The starting design was a 113-residue nanobody, modelled against a SAM-dependent methyltransferase from Candidatus Epulonipiscium sp. It sat with all three CDR loops and part of its framework against the target.

Target sequence: MELSRRLQAIADEVSKGSAIADIGTDHGYVPIYLYKKNQITKGIAMDIGKGPIERAQNNIKAYGAADVIETRQSDGVSKLKVGEVDTLIIAGMGGLLICKILERRPDILLTIDRLILQPQRDEEILRHFLHASGFRIIKEQILKEEGHFYVIITAIPGKEQYKHNVEYLFGKLLIDEKNPILKEYISYKLEEYDKILHNLSNQKTPRAEERKIEVQQERGMYKEALQWFLLEYN

Starting nanobody: DVQLQASGGGSVQAGGSLRLSCVASQNFDDDDAMGWYRQVPGSQRERVALIRNDVRAYAGSVEGRFTISRDNAKNSIYLQMNNLKPEDSAVYYCRALYTGEYWGQGTQVTVSS

A model of the two together, with the target as the first chain:
């Protein structure tokens, strides 16, 4: 079995001997891959949709993994039992949605050894949430694949607080390693903000003016982060 | 550079009890996750119990029989194992999640029928 670069990077973060839940599993590929590598003792492939669950069930059967991996239809982690897994994988979702999923079951969250999260957006909110929830971020990855950027965050229990807002916005670990893909991502976002500001400058409504101010502020934060990055504050 | 020293293993008949101890070389606070794992030869380590703050979690196979506890004054965690079964035979490892992941050397538990 071959995973995409994004799914491979997620799978590589799972510790040997883990009991995992894959939230929003879609096809069940990550648990199946880990089963074939003898990396997990238990897997729960979870999704809210019946279609994704059926696809995961079929794949699990086809790879002979049913003695280790089960499927469970669930809204996030709502059908998960306390203590039955030690690792949560939540990928392909907005960061705010990930926060809401975890907030609904703090009893489960407090029993988790490792969070492996791939937010599609709102990474800053997610990083704040992790620190407020008693997790420390031990690794971050940023990948570019087919024109899309993917951020992967690995967290374990612990106390942590960053000093600078830019570290929450872009990931302290990515900044500290001077990640070239992060630099490319920041530049890409600055170009997007320039396009938005250009379009808004052609509009003279109160809503357009209010949005222009918001976008200028957001762009300012990305520009400051790029200057931070280029000045090598390490 | 946290060191964990596990002890308390031994041989016991089915239905018996044992208490495992794990002493850490430095203090942990309540928010640090600590736990017990076990490994049967030829198998992977699996989590048996976790303690973090007031939360305790157990593997389904041991729930109701095993109890994890912590004594911060002694830098120790414990696993009280009651109504032991032959399938509980394994090497038991303590684990701490602090600034990283730290493991004890393990202690053998053998339950005879």
């Amino acid at each position: 079995m071959e995973l995409s670069r994004r799914l491979q990077a997620i799978a590589d973060e799972v510790s040997k001997g883990s009991a995992i839940a894959d939230i929003g599993t879609d096809h069940g590929y990550v648990p199946i891959y880990l089963y074939k590598k003898n990396q997990i003792t238990k897997g729960i492939a979870m999704d809210i949709g019946k279609g994704p669950i059926e696809r995961a069930q079929n794949n699990i059967k086809a790879y002979g993994a049913a003695d280790v991996i089960e499927t469970r239809q669930s809204d996030g982690v709502s059908k998960l039992k306390v203590g039955e897994v030690d690792t949560l994988i939540i990928a392909g979702m907005g960061g705010l949605l990930i926060c809401k999923i975890l907030e609904r079951r703090p009893d489960i969250l407090l029993t988790i050894d490792r969070l492996i999260l791939q937010p599609q957006r709102d990474e800053e909110i997610l990083r704040h949430f992790l620190h407020a929830s008693g997790f420390r971020i031990i690794k971050e990855q940023i990948l570019k694949e087919e024109g899309h950027f993917y951020v992967i965050i690995t967290a374990i229990p612990g106390k942590e607080q960053y000093k600078h807002n830019v570290e929450y916005l872009f990931g302290k670990l990515l900044i500290d390693e001077k990640n070239p893909i992060l630099k490319e991502y920041i530049s890409y976002k600055l170009e997007e903000y320039d396009k938005i500001l250009h379009n808004l400058s052609n509009q003279k409504t109160p809503r357009a003016e209010e949005r222009k101010i918001e976008v200028q502020q957001e762009r300012g934060m990305y520009k400051e982060a790029l200057q931070w990055f280029l000045l090598e504050y390490n | 550079d946290v060191q964990l020293q596990a002890s308390g293993g031994g041989s016991v008949q089915a239905g018996g009890s044992l208490r495992l101890s794990c002493v850490a070389s430095q203090n942990f606070d309540d928010d640090d996750a600590m736990g017990w794992y076990r490994q049967v030869p030829g198998s992977q380590r699996e989590r048996v119990a976790l303690i973090r703050n007031d939360v305790r979690a157990y593997a389904g196979s041991v729930e109701g029989r095993f109890t994890i506890s912590r004594d911060n004054a002694k830098n120790s965690i414990y696993l009280q194992m009651n109504n032991l079964k032959p399938e509980d035979s394994a090497v038991y490892y303590c684990r701490a999640l602090y600034t990283g992941e730290y493991w004890g050397q393990g202690t053998q538990v053998t339950v005879s029928s």

Residues are numbered sequentially along each chain, not by an antibody scheme. The binder's L50, V55 and A57 covered the helical target residues L110 and T111, while its A33, R52 and L97 gathered around target P157. Salt bridges joined binder R47 and R95 to target D113, and binder D29 to target K159.

All structures and effects here are computed predictions, untested by experiment. Each step was built on and compared with the best design so far, called the reference.

## Step 1: Positions 31, 52 and 97

This step changed D to G at position 31, R to N at 52 and L to E at 97, and predicted affinity fell sharply. R52 had hydrogen-bonded to the backbone of target G134, and L97 had rested against target D113 and P157. Glutamate beside that aspartate could be repulsive, but the variant could not be placed reliably, so the cause stayed uncertain.

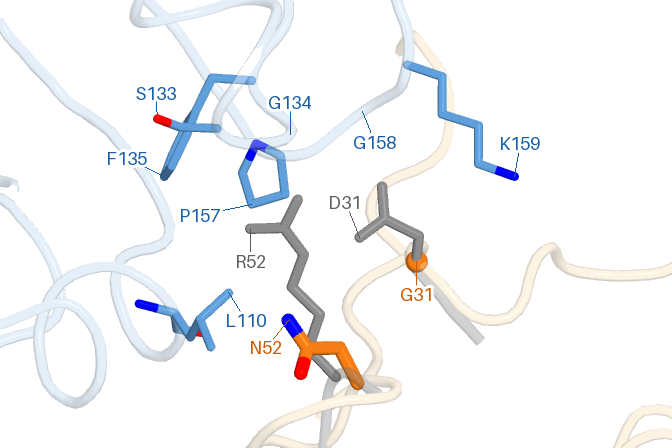
R to N at 52 and D to G at 31, overlaid on the earlier pose near target G134 and K159, with old side chains gray, new ones orange and target residues blue. Throughout, dashed lines are the polar contacts of just the one model drawn; the text goes by what most predictions agree on, which may be fewer bonds.

## Step 2: Positions 33, 98 and 100

After A to L at position 33, Y to F at 98 and G to R at 100, predicted binding was stronger. The new side chains did little directly: L33 grazed target L110, where A33 had lain against P157, and the others made no lasting contact. The binder shifted, however, pairing its D32 with target K159 and bringing its L50 onto L110. That may have outweighed losses such as binder Y37's hydrogen bond to target D113. This became the reference.

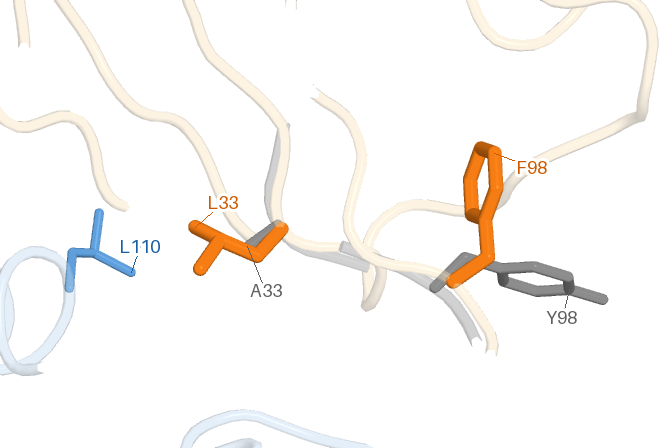
A to L at 33 and Y to F at 98 with target L110, the old binder overlaid on the new pose.

## Step 3: Positions 53 and 56

Changing N to R at position 53 and R to T at 56 strengthened modelled binding, and both were kept. In CDR2, R53 just reached target A132, while T56 skimmed target D107 and L110 as its predecessor had. Such faint contacts did not explain the gain.

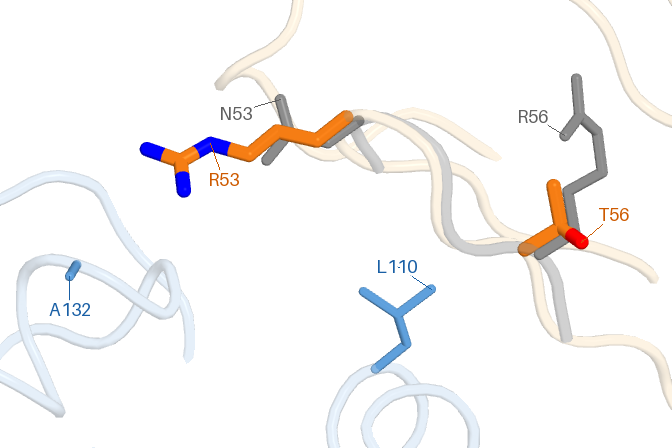
R to T at 56 and N to R at 53, with target L110 and A132.

## Step 4: Positions 29, 33 and 56

The variant with D to A at position 29, L to R at 33 and T to K at 56 was predicted to bind more strongly than the reference, and replaced it. A29 gave up the salt bridge to target K159, and K56 stayed peripheral. R33, in CDR1, lay against target L110 and P157 and hydrogen-bonded to the L110 backbone. Arginine plausibly suited this spot because its stem can cover nonpolar surface while its tip reaches a carbonyl.

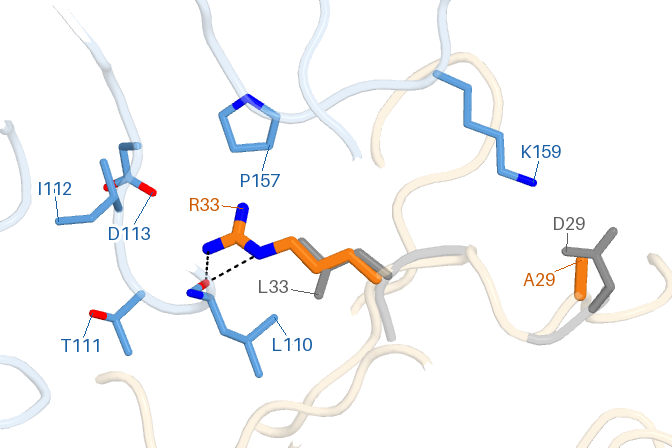
L to R at 33 and D to A at 29, with target L110, P157 and K159.

## Step 5: Positions 56 and 99

Next came K to T at position 56 and T to N at 99. Predicted affinity stayed about the same, so the reference stood. Either residue at 56 only brushed target D107 and L110, and neither at 99 held a contact.

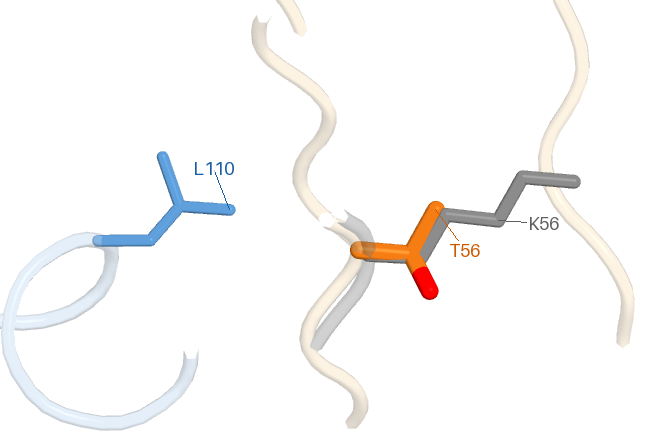
K to T at 56, beside target L110.

## Step 6: Positions 33, 56 and 99

With R to L at position 33, K to T at 56 and T to N at 99, computed binding was weaker. The last two substitutions had just proved neutral together, which pointed to position 33. Leucine's side chain could not hydrogen-bond to the backbone of target L110, and it met L110 and P157 only lightly. R33 stayed.

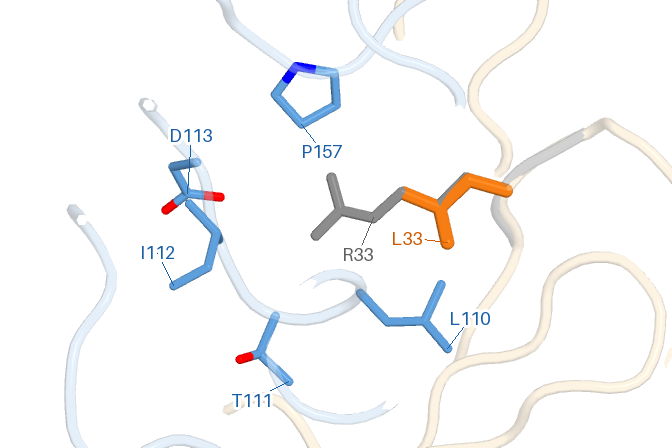
R to L at 33, with target L110 and P157.

## Step 7: Positions 28 and 99

Swapping F to V at position 28 and T to N at 99 strengthened predicted binding, giving a new reference. Neither position engaged the target steadily before or after, so the effect was probably indirect. Binder R33 gained hydrogen bonds to the backbone of target S133 and G134, and binder A57 settled against target D107.

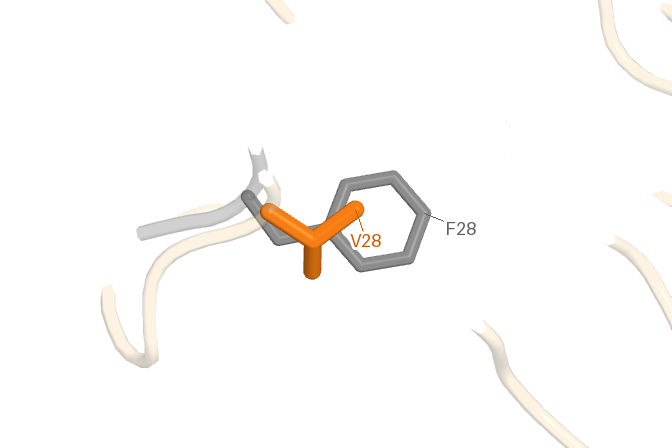
F to V at 28, with no target residue near enough to draw.

## Step 8: Positions 33 and 53

A variant carrying R to G at position 33 and R to L at 53 was expected to bind far more weakly than the reference. G33 lost all of the arginine's contacts. R53, by now hydrogen-bonded to the backbone of target A132, gave way to a leucine that leaned on target L110 in a different pose. Together, the arginines may have been holding the binder's orientation.

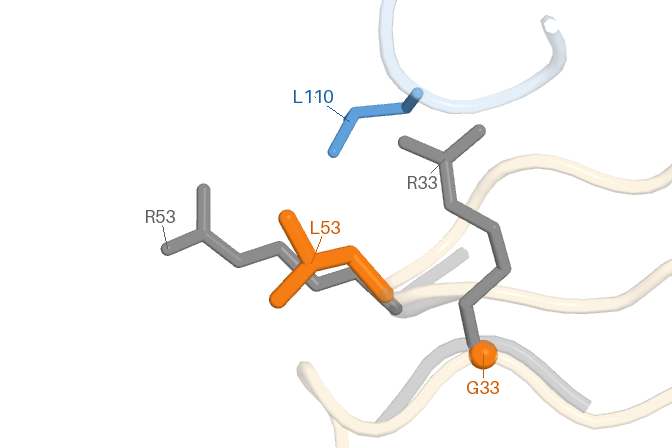
R to G at 33 and R to L at 53 with target L110, the old binder overlaid on the new pose.

## Step 9: Positions 31 and 97

The substitutions here were D to G at position 31 and L to K at 97, and predicted affinity dropped steeply. G31 lost a faint contact with target K159, while K97 still lay on target P157, perhaps an awkward place for a charge. Elsewhere, binder D32 lost its salt bridge, and binder R33 traded backbone bonds at target S133 and G134 for I112.

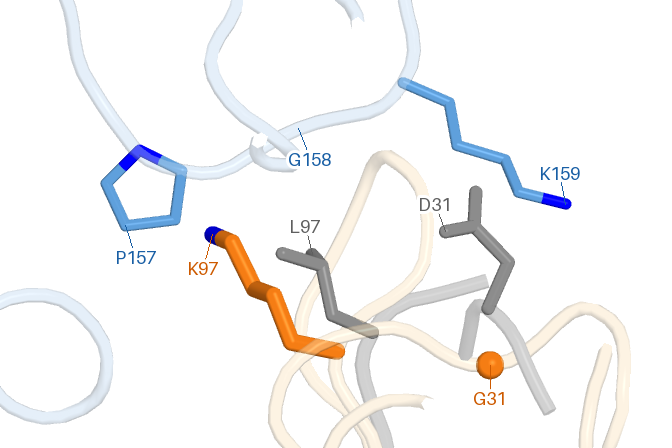
L to K at 97 and D to G at 31, with target P157, G158 and K159.

## Step 10: Positions 50 and 52

Modelled binding after L to F at position 50 and R to Y at 52 was much weaker. L50 had spanned target L110 and T111, but F50 kept only T111. Y52 moved onto L110, abandoning the arginine's hydrogen bonds to the backbone of target A132 and S133. The pose shifted, suggesting that the bulky rings fitted poorly together.

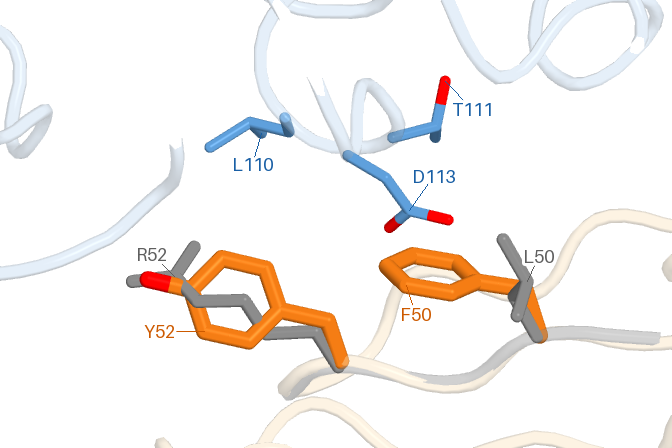
R to Y at 52 and L to F at 50 with target L110 and T111, the old binder overlaid on the new pose.

## Step 11: Positions 33 and 97

Changing R to Y at position 33 and L to Y at 97 greatly weakened predicted binding. Both original residues had pressed against target P157, where a pair of tyrosines might be crowded. No dependable pose emerged to check that idea.

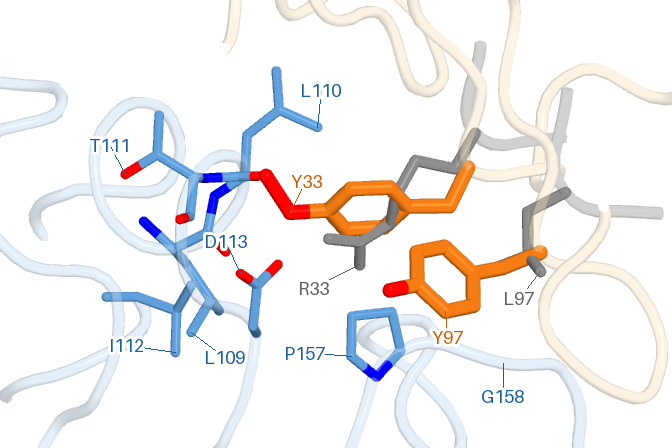
R to Y at 33 and L to Y at 97, with target L110, D113 and P157.

## Step 12: Positions 32, 33 and 50

The design with D to L at position 32, R to S at 33 and L to F at 50 fell far below the reference in predicted binding. L32 could not pair with target K159, and the short S33 lost the arginine's backbone bonds. F50 still covered target L110 and T111, but in the shifted pose binder R52 let go of target A132 and S133. Nonpolar contact apparently could not replace these polar anchors.

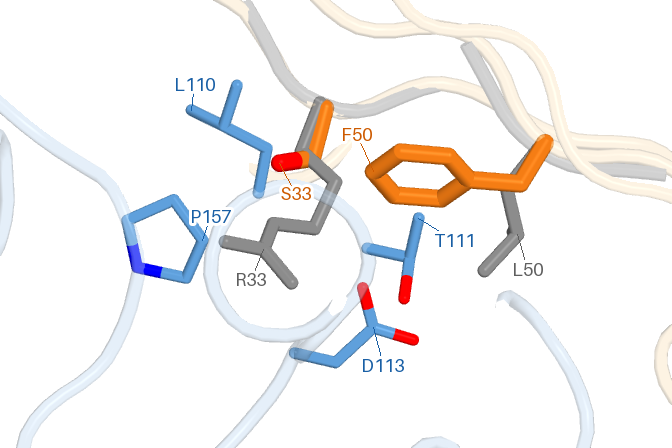
R to S at 33 and L to F at 50 with target L110, T111 and P157, the old binder overlaid on the new pose.

## Step 13: Positions 33, 50 and 58

This step combined R to L at position 33, L to P at 50 and Y to H at 58. Computed affinity was far worse. L33 made only glancing contacts, P50 lost target L110, and H58 lost a light touch on target V82. Proline may also have distorted the start of CDR2, and the binder again moved.

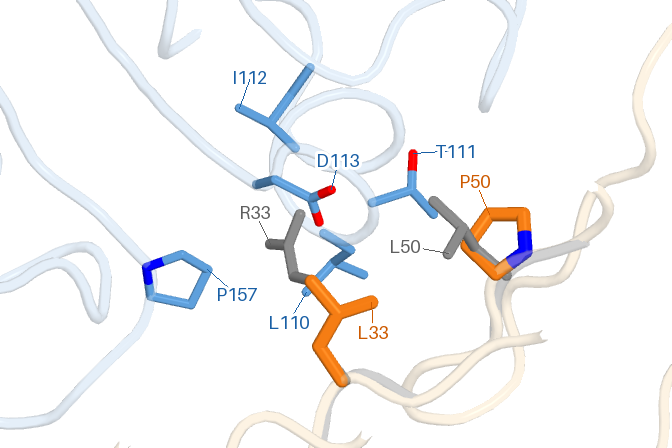
R to L at 33 and L to P at 50 with target L110, T111 and P157, the old binder overlaid on the new pose.

## Step 14: Positions 29 and 97

After A to D at position 29 and L to V at 97, predicted binding was stronger, and both were carried forward. D29 regained its salt bridge to target K159, and the smaller V97 kept contact with target P157. Binder R95 paired with target D113, while binder R33 switched from the backbone of target S133 and G134 to that of I112. The added charge pairing offered a plausible explanation.

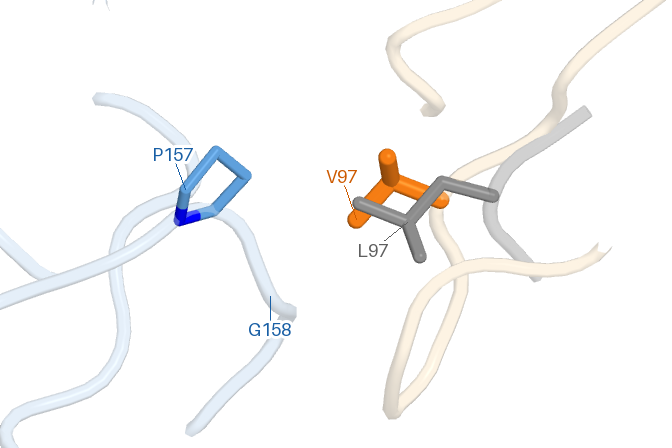
L to V at 97, with target P157 and G158.

## Step 15: Positions 33 and 56

Substituting R to L at position 33 and K to T at 56 weakened modelled binding. Position 56 remained marginal, but L33 lost the hydrogen bonds to target L110 and I112 and the close fit against L110, F135 and P157. Binder R95 also lost its salt bridge. As in step 6, R33 was retained.

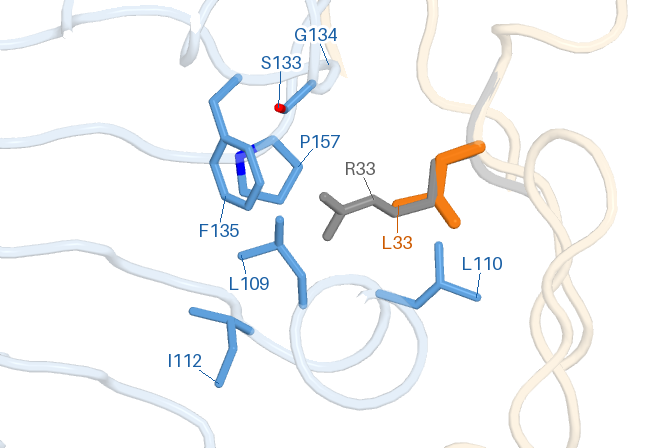
R to L at 33, with target L110, I112, F135 and P157.

## Step 16: Positions 29, 31 and 97

The variant with D to G at position 29, D to Y at 31 and V to I at 97 was predicted to bind much less well than the reference. I97 touched more of the target, adding D113 and I156. However, the pose shifted, G29 and Y31 had no stable contacts, and binder D32 parted from target K159. Losing the acidic grip on that lysine probably cost more than the packing returned.

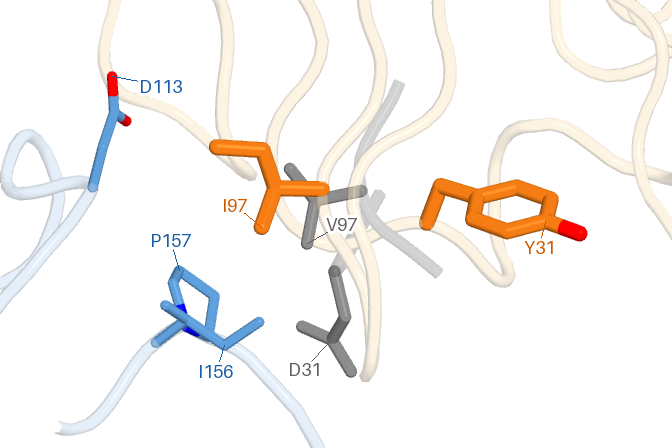
V to I at 97 and D to Y at 31 with target D113, I156 and P157, the old binder overlaid on the new pose.

## Step 17: Positions 32, 57 and 58

The changes were D to S at position 32, A to G at 57 and Y to L at 58, and predicted affinity worsened greatly. S32 reduced the salt bridge with target K159 to a hydrogen bond, and G57 lacked the methyl group that had rested on target L110. Either loss could have mattered. L58, like the tyrosine, only grazed target V82.

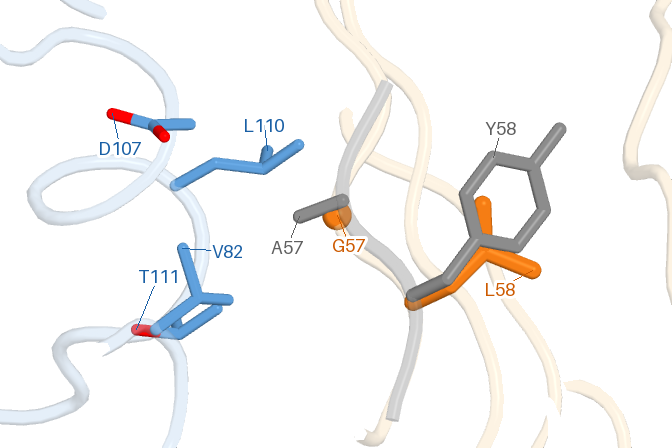
A to G at 57 and Y to L at 58, with target V82 and L110.

## The resulting design

The best design came from step 14, with a confidently modelled interface and far stronger predicted binding than the start. Its new residues were V28, R33, R53, K56, V97, F98, N99 and R100.

Final nanobody: DVQLQASGGGSVQAGGSLRLSCVASQNVDDDDRMGWYRQVPGSQRERVALIRRDVKAYAGSVEGRFTISRDNAKNSIYLQMNNLKPEDSAVYYCRAVFNREYWGQGTQVTVSS

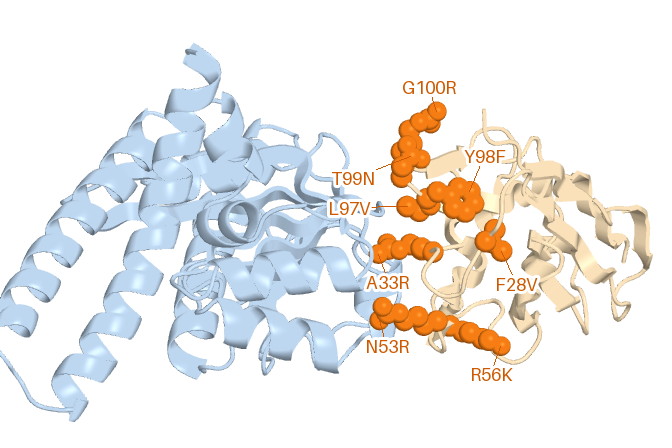
The final complex, with the target pale blue, the binder pale orange and side chains that differ from the start as orange spheres.

## What this target wanted

The predictions favored arginines that could reach the target's backbone. The best-supported case was binder R33, which bonded to target L110 and I112 while lying against F135 and P157. Binder R52 and R53 held the backbone around target A132. Complementary charges flanked these contacts: binder D29 and D32 for target K159, and binder R47 and R95 for target D113.

For packing, the models favored modest nonpolar side chains: binder L50 and A57 over target L110, V55 against target P106 and D107, and V97 on target P157. Binder F98 bonded to target K159 through its backbone, while positions 56 and 99 made little direct contact.

The predictions argued against replacing binder R33 and, more tentatively because the substitutions came in groups, against removing the acids at 31 and 32 or the arginines at 52 and 53, putting phenylalanine or proline at 50, or placing a charged or aromatic residue at 97.